Q: What is the target, and where is the site?

A: It is an archaeal thioredoxin. The site covers its cysteine-containing active-site motif and the neighboring loops and helices.

Q: Here is the target: MERLTGADFDGTKLSRDGTLAVTFSAKWCPYCRDFMAKFKTAELSVEKAMGDVTDEESALWDDFKLEVVPTLVLFRDGEAVWRRDGARHVGLNGADIDALRAAL

And the starting binder, a nanobody: QVQLQESGGGLEQAGDSLRLSCAASGLIPSTYGSGWFRQAPGKEREFVAYINGYDGSTYYTNSVKGRFTISRDNAKNTVYLQMNSLKPEDTAVYYCARIDPLYRFVRAENYGYWGQGTQVTVSS

Backbone model:
Amino acid sequence: MERLTGADFDGTKLSRDGTLAVTFSAKWCPYCRDFMAKFKTAELSVEKAMGDVTDEESALWDDFKLEVVPTLVLFRDGEAVWRRDGARHVGLNGADIDALRAAL
Amino acid sequence: QVQLQESGGGLEQAGDSLRLSCAASGLIPSTYGSGWFRQAPGKEREFVAYINGYDGSTYYTNSVKGRFTISRDNAKNTVYLQMNSLKPEDTAVYYCARIDPLYRFVRAENYGYWGQGTQVTVSS
């Protein structure tokens, strides 16, 4: 799975065509570790990537207004078109992957 | 009914060591992380150290790296801050706090439980 950092974005825009599902994730967050295990193995019709925000100084925190991790974002032709923020005490789970599939 | 109580603050000389304790009572989810913050007079509360509740990994603000160590004793429901090589700039009220690790741990506003604070004063 591809790892993205702030260097891969201009603000919220990704320089690429096509559809990409990105989970913003930090190594210090156990909800991220749990969700990433599910996300990596999920069968999706689109490519998957991890947006790494482990660095508290990453511009991605402010650029995407990330209040929580994990946060799942669908990009279409470089534009963020759909988003699911993690929930308190839960993070993200299989239901959020199902919601992503419904948005494809 | 979650309560956090810091202890161990006091007056020290520059170069001395001090160990702060933070005992918790009440139910805190085991996934919550533990942080130490400090507030000097006229300044905002600033992040000092964090220990992850899940795997025990630690994080520090740059000005304390190599001098301060955060640790925990889960059997005693207590978190510690070992402060070595104290400097006058370390003078502050020190607060312990607990956070849902879904949120950024360096932001004081993200912490849901706080202690009352303990004064640390370091003279030159």

How should I read the comparisons?

A: Structures and changes in binding are all computed, not measured. Each candidate is compared with the parent, the best design so far. Numbering runs sequentially along each chain rather than following an antibody scheme, and residues are the nanobody's unless labelled as the target's.

Q: What do P101N and Y103V do?

A: In CDR3, P101 rests against target P30 and Y31, and Y103 against target V68. Predicted affinity falls. No reliable pose emerges, but losing both rings may weaken the fit to this largely nonpolar patch.

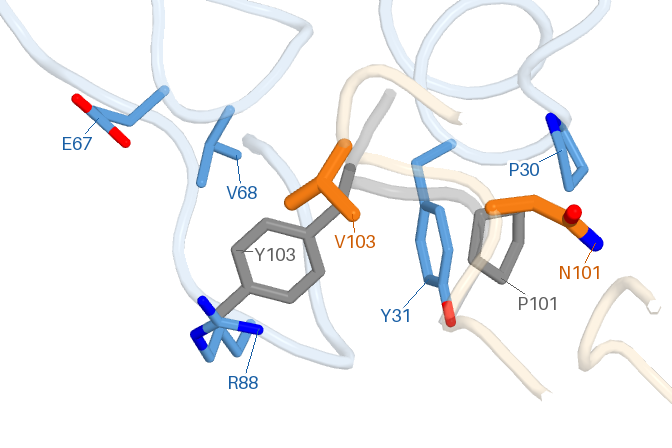
P101N and Y103V near target P30, Y31 and V68, with old side chains gray, new ones orange and target residues blue. The close-ups each come from a single predicted structure, whose polar contacts are dashed; some don't hold up in repeat predictions, and the text doesn't count them.

Q: What about Y54Q, Y59F and R104I?

A: In CDR2, Y54 touches target P30 and R33, and Y59 touches target W28. CDR3's R104 meets target W61 and holds target E56 by a salt bridge and a hydrogen bond to its backbone. The calculation strongly disfavors this candidate and leaves its placement uncertain. Isoleucine cannot make arginine's polar contacts, though any of the mutations could contribute.

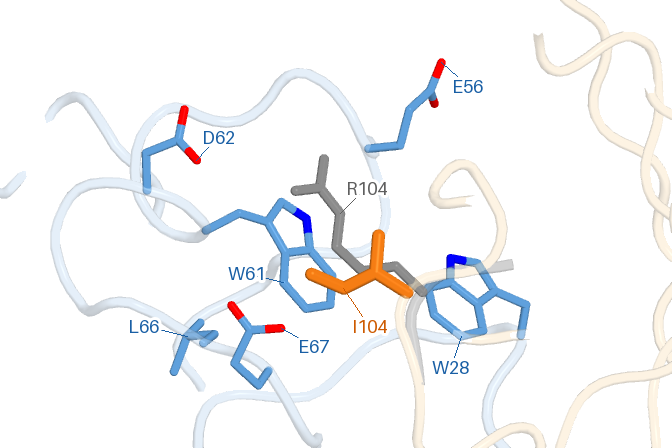
R104I near target W28, E56 and W61.

Q: And L102R with V106K?

A: Both are in CDR3. L102 lies against target Y31, V68 and A87 and pairs backbones with target V69, while V106 touches target E56. Predicted affinity rises sharply, making this the parent.

R102 keeps leucine's contacts, reaches target R88 and hydrogen-bonds to the backbone of target G86. The backbones of K106 and F105 now bond to target E56. T31 replaces D100 as a partner of target Y31, and Y32 leaves target H89. Arginine probably offers a nonpolar stem with a useful polar tip, and lysine may suit its acidic neighbor, but the credit cannot be divided.

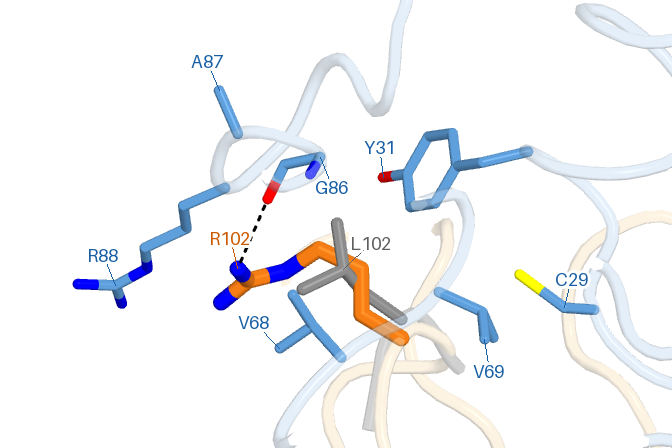
L102R among target Y31, V69, G86 and R88.

Q: How do R102Q, R104Q and F105I fare?

A: R102 has those contacts, R104 lies against target W28, E56 and W61, and F105 touches target W28. The candidate is disfavored by the calculation. Q102 exchanges the bond to target G86 for bonds to the backbones of target A87 and H89. Q104 loses target W28, while I105 keeps phenylalanine's contacts. Shorter reach and lost positive charge may explain the decline.

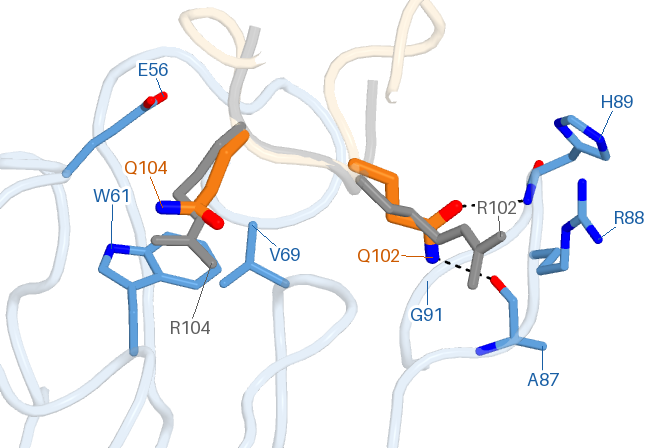
R102Q and R104Q with target E56, W61, A87 and H89.

Q: What happens with D55E, F105V and R107W?

A: CDR2's D55 forms a salt bridge with target R33, F105 meets target W28 and E56, and CDR3's R107 only grazes target E56 and E57. Predicted affinity falls steeply. There is no dependable pose, though valine may be too small for the target's tryptophan, or glutamate may misplace the salt bridge.

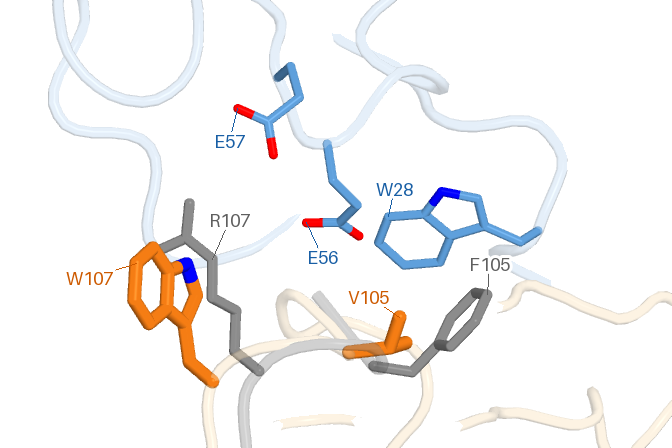
F105V and R107W beside target W28, E56 and E57.

Q: And R104I with F105L?

A: Both original residues contact target W28 and E56, and R104 also reaches target W61. The pair is heavily disfavored by the calculation. Its geometry is unresolved, as with the earlier R104I candidate, hinting that a short, branched hydrocarbon is a poor substitute for this arginine.

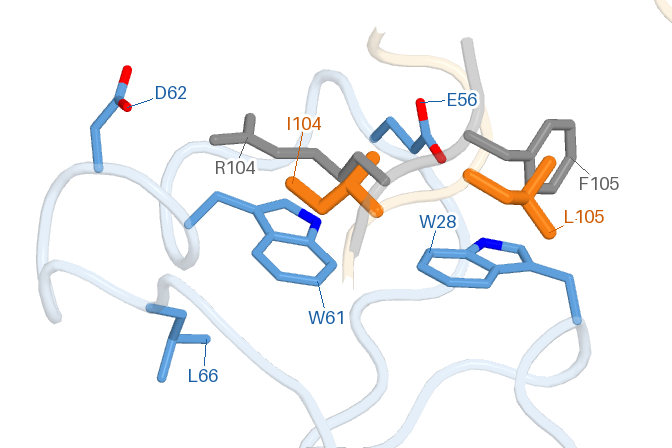
R104I and F105L near target W28, E56 and W61.

Q: What comes of N52W and P101R?

A: N52, in CDR2, hydrogen-bonds to the backbone of target W28, and P101 sits on target P30 and Y31. There is a large fall in predicted affinity. No trustworthy pose results; perhaps these much bigger side chains crowd the active-site motif.

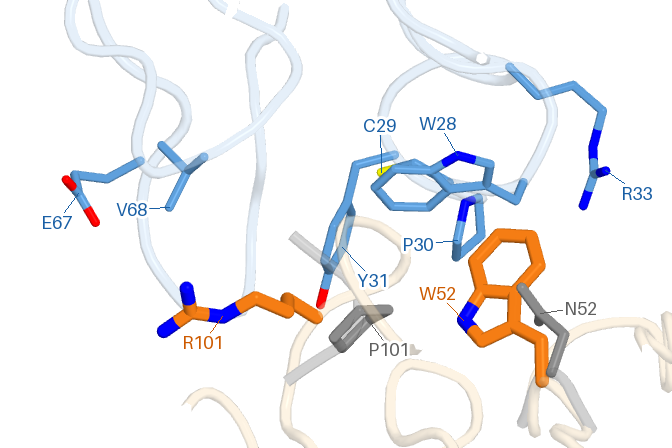
P101R and N52W, overlaid on the parent's pose, near target W28, P30 and Y31.

Q: How about D55H and D100Y?

A: D55 pairs with target R33, while CDR3's D100 just brushes target R88. The calculation strongly disfavors the change and cannot place the binder reliably. Each mutation removes a negative charge near a target arginine, a plausible cost.

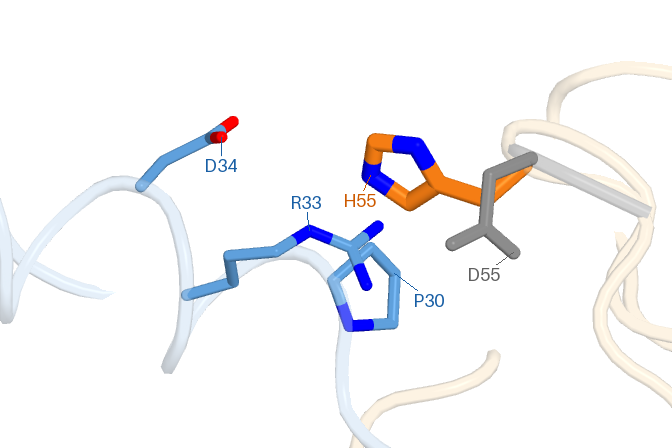
D55H, overlaid on the parent's pose, beside target P30, R33 and D34.

Q: What of Y54F, D55N and R104G?

A: Y54 touches target P30 and hydrogen-bonds to target D34. D55 pairs with target R33, and R104 spans target W28, E56 and W61. Predicted affinity falls a long way, with no settled pose. A hydroxyl, a negative charge and a whole arginine side chain vanish together, so several anchors may be lost.

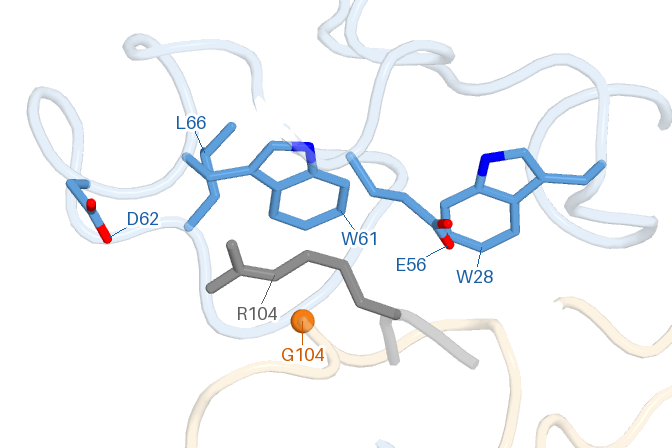
R104G near target W28, E56 and W61.

Q: And N52A, R102W and R104K?

A: N52, R102 and R104 hydrogen-bond to the target backbone at W28, G86 and E56, respectively. This candidate is strongly disfavored by the calculation. Its contacts are uncertain, but alanine lacks a bonding side chain and tryptophan may be too broad. Keeping the charge at 104 does not rescue the combination.

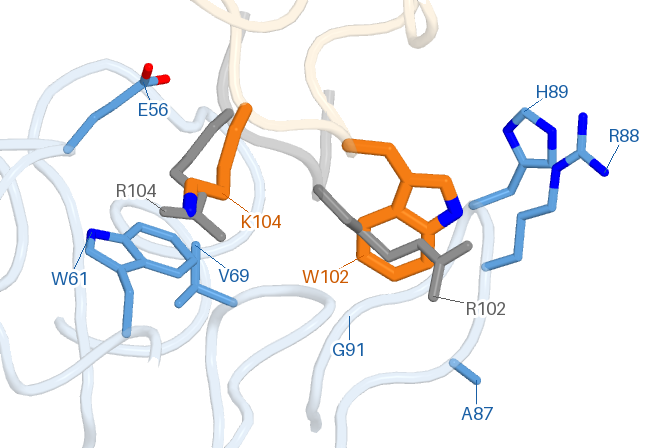
R102W and R104K with target E56, W61, V69 and R88.

Q: What do Y32D, G53S and S57G change?

A: Y32, in CDR1, skims target R88, and CDR2's G53 and S57 have no persistent target contact. Predicted affinity rises, and all three are carried forward. The contacts do not explain why, since D32 also only skims target R88 and the others remain out of contact. Charge attraction or altered loop shape might help.

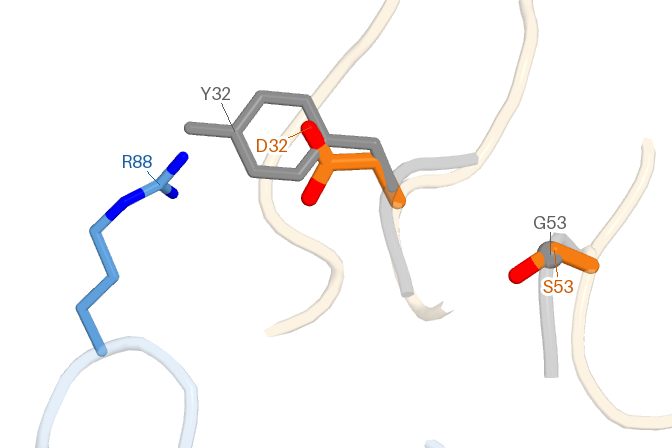
Y32D and G53S with target R88.

Q: How does that parent respond to R102Y and A108T?

A: R102 nestles among target Y31, V68, V69, A87 and R88, bonding to target G86 despite the nearby like charge. CDR3's A108 has no lasting contact. Predicted affinity falls sharply.

Y102 keeps much of the packing but bonds to the target backbone at R88 instead of G86. D100 gains hydrogen bonds, while Y103 loses target E67 and R104 loses a salt bridge to target D62. The rigid ring may shift CDR3 away from those acids.

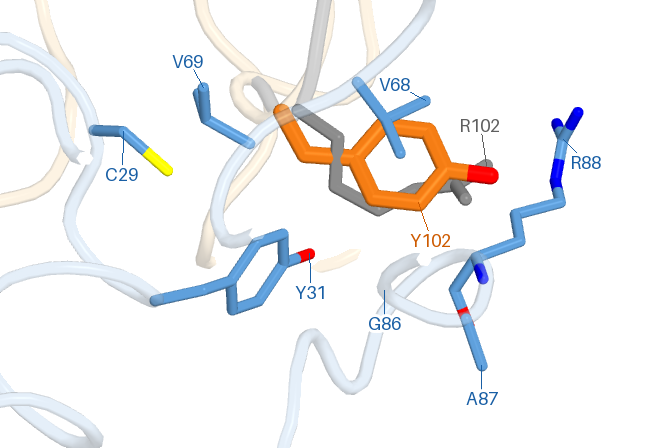
R102Y among target Y31, V68, G86 and R88.

Q: What about D100G, R102K and Y103F?

A: In this parent D100 forms a salt bridge with target R88, R102 bonds to target V69 and G86, and Y103 touches target E67 and V68. The calculation heavily disfavors the set and yields no clear pose. Glycine removes the charge and may loosen the loop, while lysine cannot reproduce arginine's hydrogen-bonding geometry.

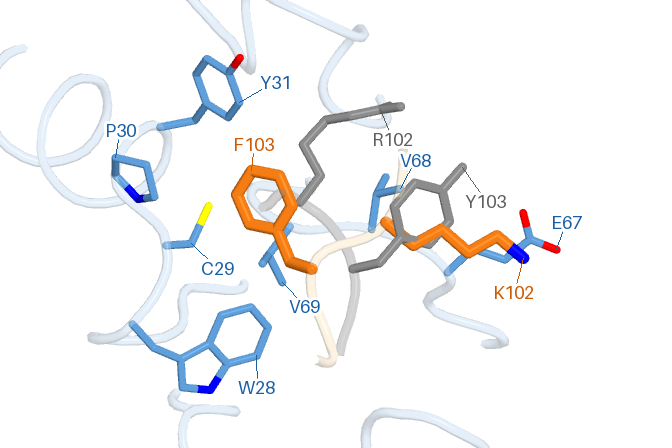
R102K and Y103F, overlaid on the parent's pose, near target Y31, E67 and V68.

Q: And N52G with P101L?

A: N52 bonds to the backbone of target W28, and P101 touches target P30 and Y31. The fall in predicted affinity is large. With the placement uncertain, one guess is that adding glycine and removing proline leaves both loops too flexible.

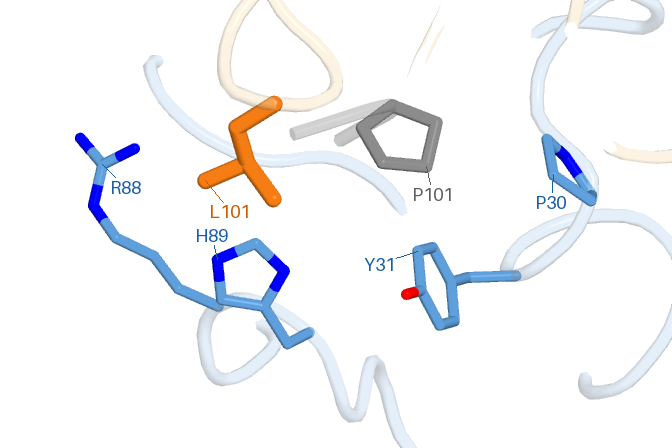
P101L beside target P30 and Y31.

Q: What follows from Y54L and D100P?

A: Y54 contacts target P30, R33 and D34, while D100 pairs with target R88. They are strongly disfavored replacements in the calculation. L54 settles against target P30 and Y31, but P100 makes no steady contact. T31, P101 and R104 lose contacts with target Y31, P30 and W28, respectively. Proline removes a salt bridge and may distort CDR3.

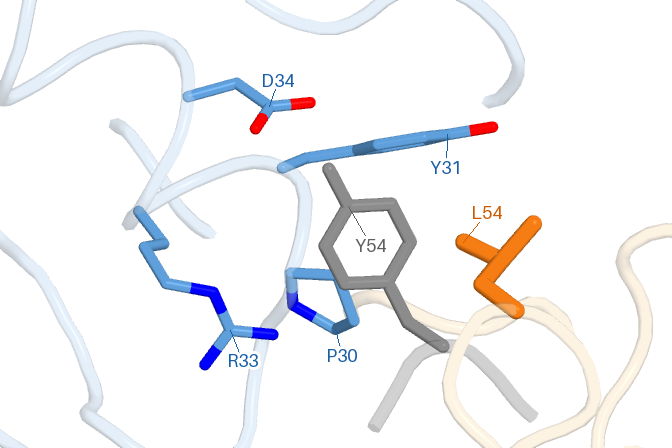
Y54L near target P30, Y31, R33 and D34.

Q: And Y54I with K106R?

A: Y54 has those same partners, and K106 touches target E56 and bonds to it through its own backbone. The calculation favors this candidate, which becomes the parent.

I54 lies against target P30 and Y31, and R106 keeps lysine's contacts. D32 gains a salt bridge to target R88, and T31 switches from target Y31 to target H89. N52 gives up its bond to target W28 and touches target P30, which P101 leaves. Isoleucine may suit this nonpolar patch, though its effect is not isolated. Leucine reaches the same patch, which casts suspicion on D100P in the previous candidate.

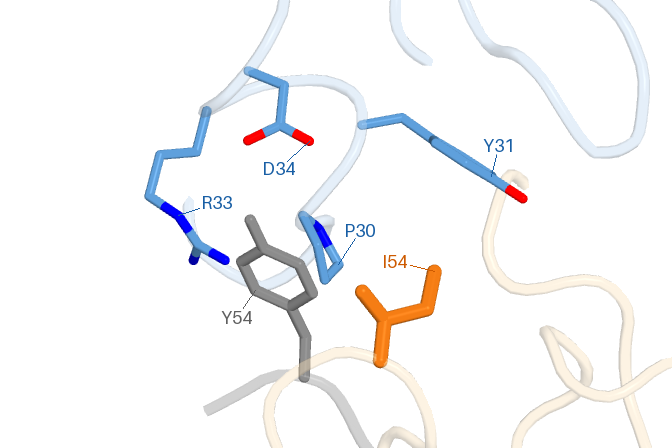
Y54I near target P30, Y31, R33 and D34.

Q: How do I54P, P101A and R106N compare?

A: I54 covers target P30 and Y31, P101 touches target Y31, and R106 bonds to target E56. Predicted affinity falls steeply. P54 and A101 both touch target P30 but lose target Y31. N106 trades the backbone bond for a hydrogen bond to target E57, and D32 loses its salt bridge. Uncovering the target's tyrosine is probably part of the cost.

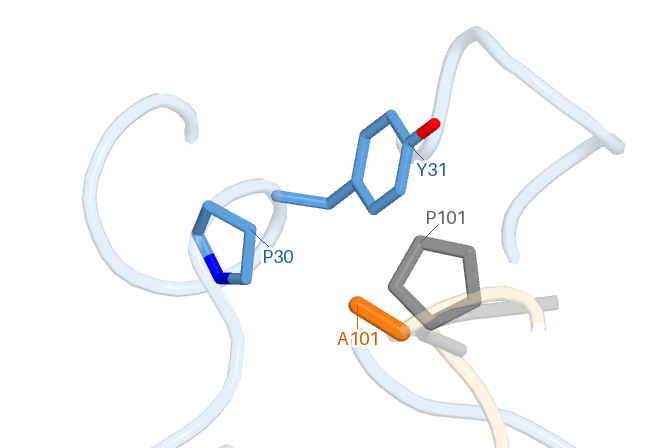
P101A beside target P30 and Y31.

Q: What about N52D and F105L?

A: N52 touches target P30, while F105 rests on target W28 and bonds through its backbone to target E56. The candidate is disfavored by the calculation. D52 gains a salt bridge to target R33 and L105 keeps both contacts, but I54 loses target Y31 and D55 loses target P30. T31 and P101 gain contacts, yet the gains may not offset a shifted CDR2 or the missing aromatic ring.

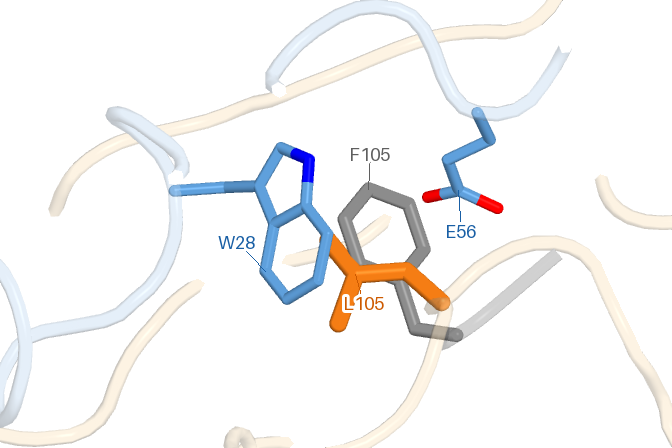
F105L beside target W28 and E56.

Q: Which design is best overall?

A: It carries Y32D, G53S, Y54I, S57G, L102R and V106R, the last by way of lysine. Its predicted affinity is far above the start's, and its interface is modelled with confidence.

Its sequence is: QVQLQESGGGLEQAGDSLRLSCAASGLIPSTDGSGWFRQAPGKEREFVAYINSIDGGTYYTNSVKGRFTISRDNAKNTVYLQMNSLKPEDTAVYYCARIDPRYRFRRAENYGYWGQGTQVTVSS

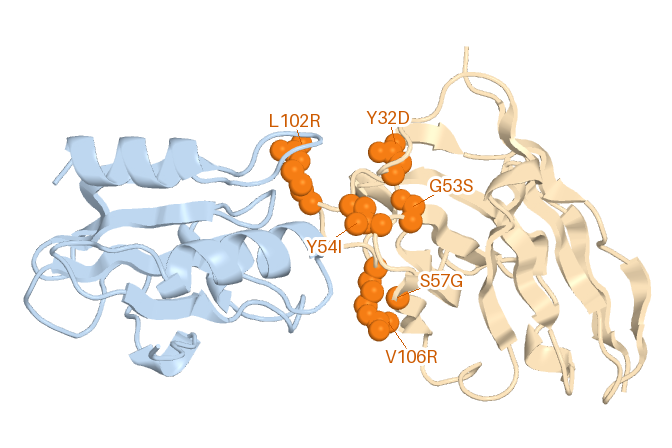
The final complex, with the target pale blue, the binder pale orange and side chains that differ from the start as orange spheres.

Q: What does this target want from a binder?

A: The predictions favor an interface carried by CDR3. Arginine at 102 packs along its stem and bonds to the target backbone, and arginine at 104 spans target W28 and W61 and the target acids E56 and D62. They also favor rings at 101, 103 and 105, against target Y31, V68 and W28, and a basic residue at 106 beside target E56.

Around that core, they favor aspartates at 32 and 100 facing target R88, aspartate at 55 facing target R33, and asparagine at 52 with a compact hydrophobic residue at 54 over target P30.

They disfavor candidates that replace R104, P101, D100, F105, D55 or N52, or put an aromatic residue at 102, even when new hydrogen bonds or salt bridges appear. Because every candidate combines mutations, these preferences for single positions remain inferences.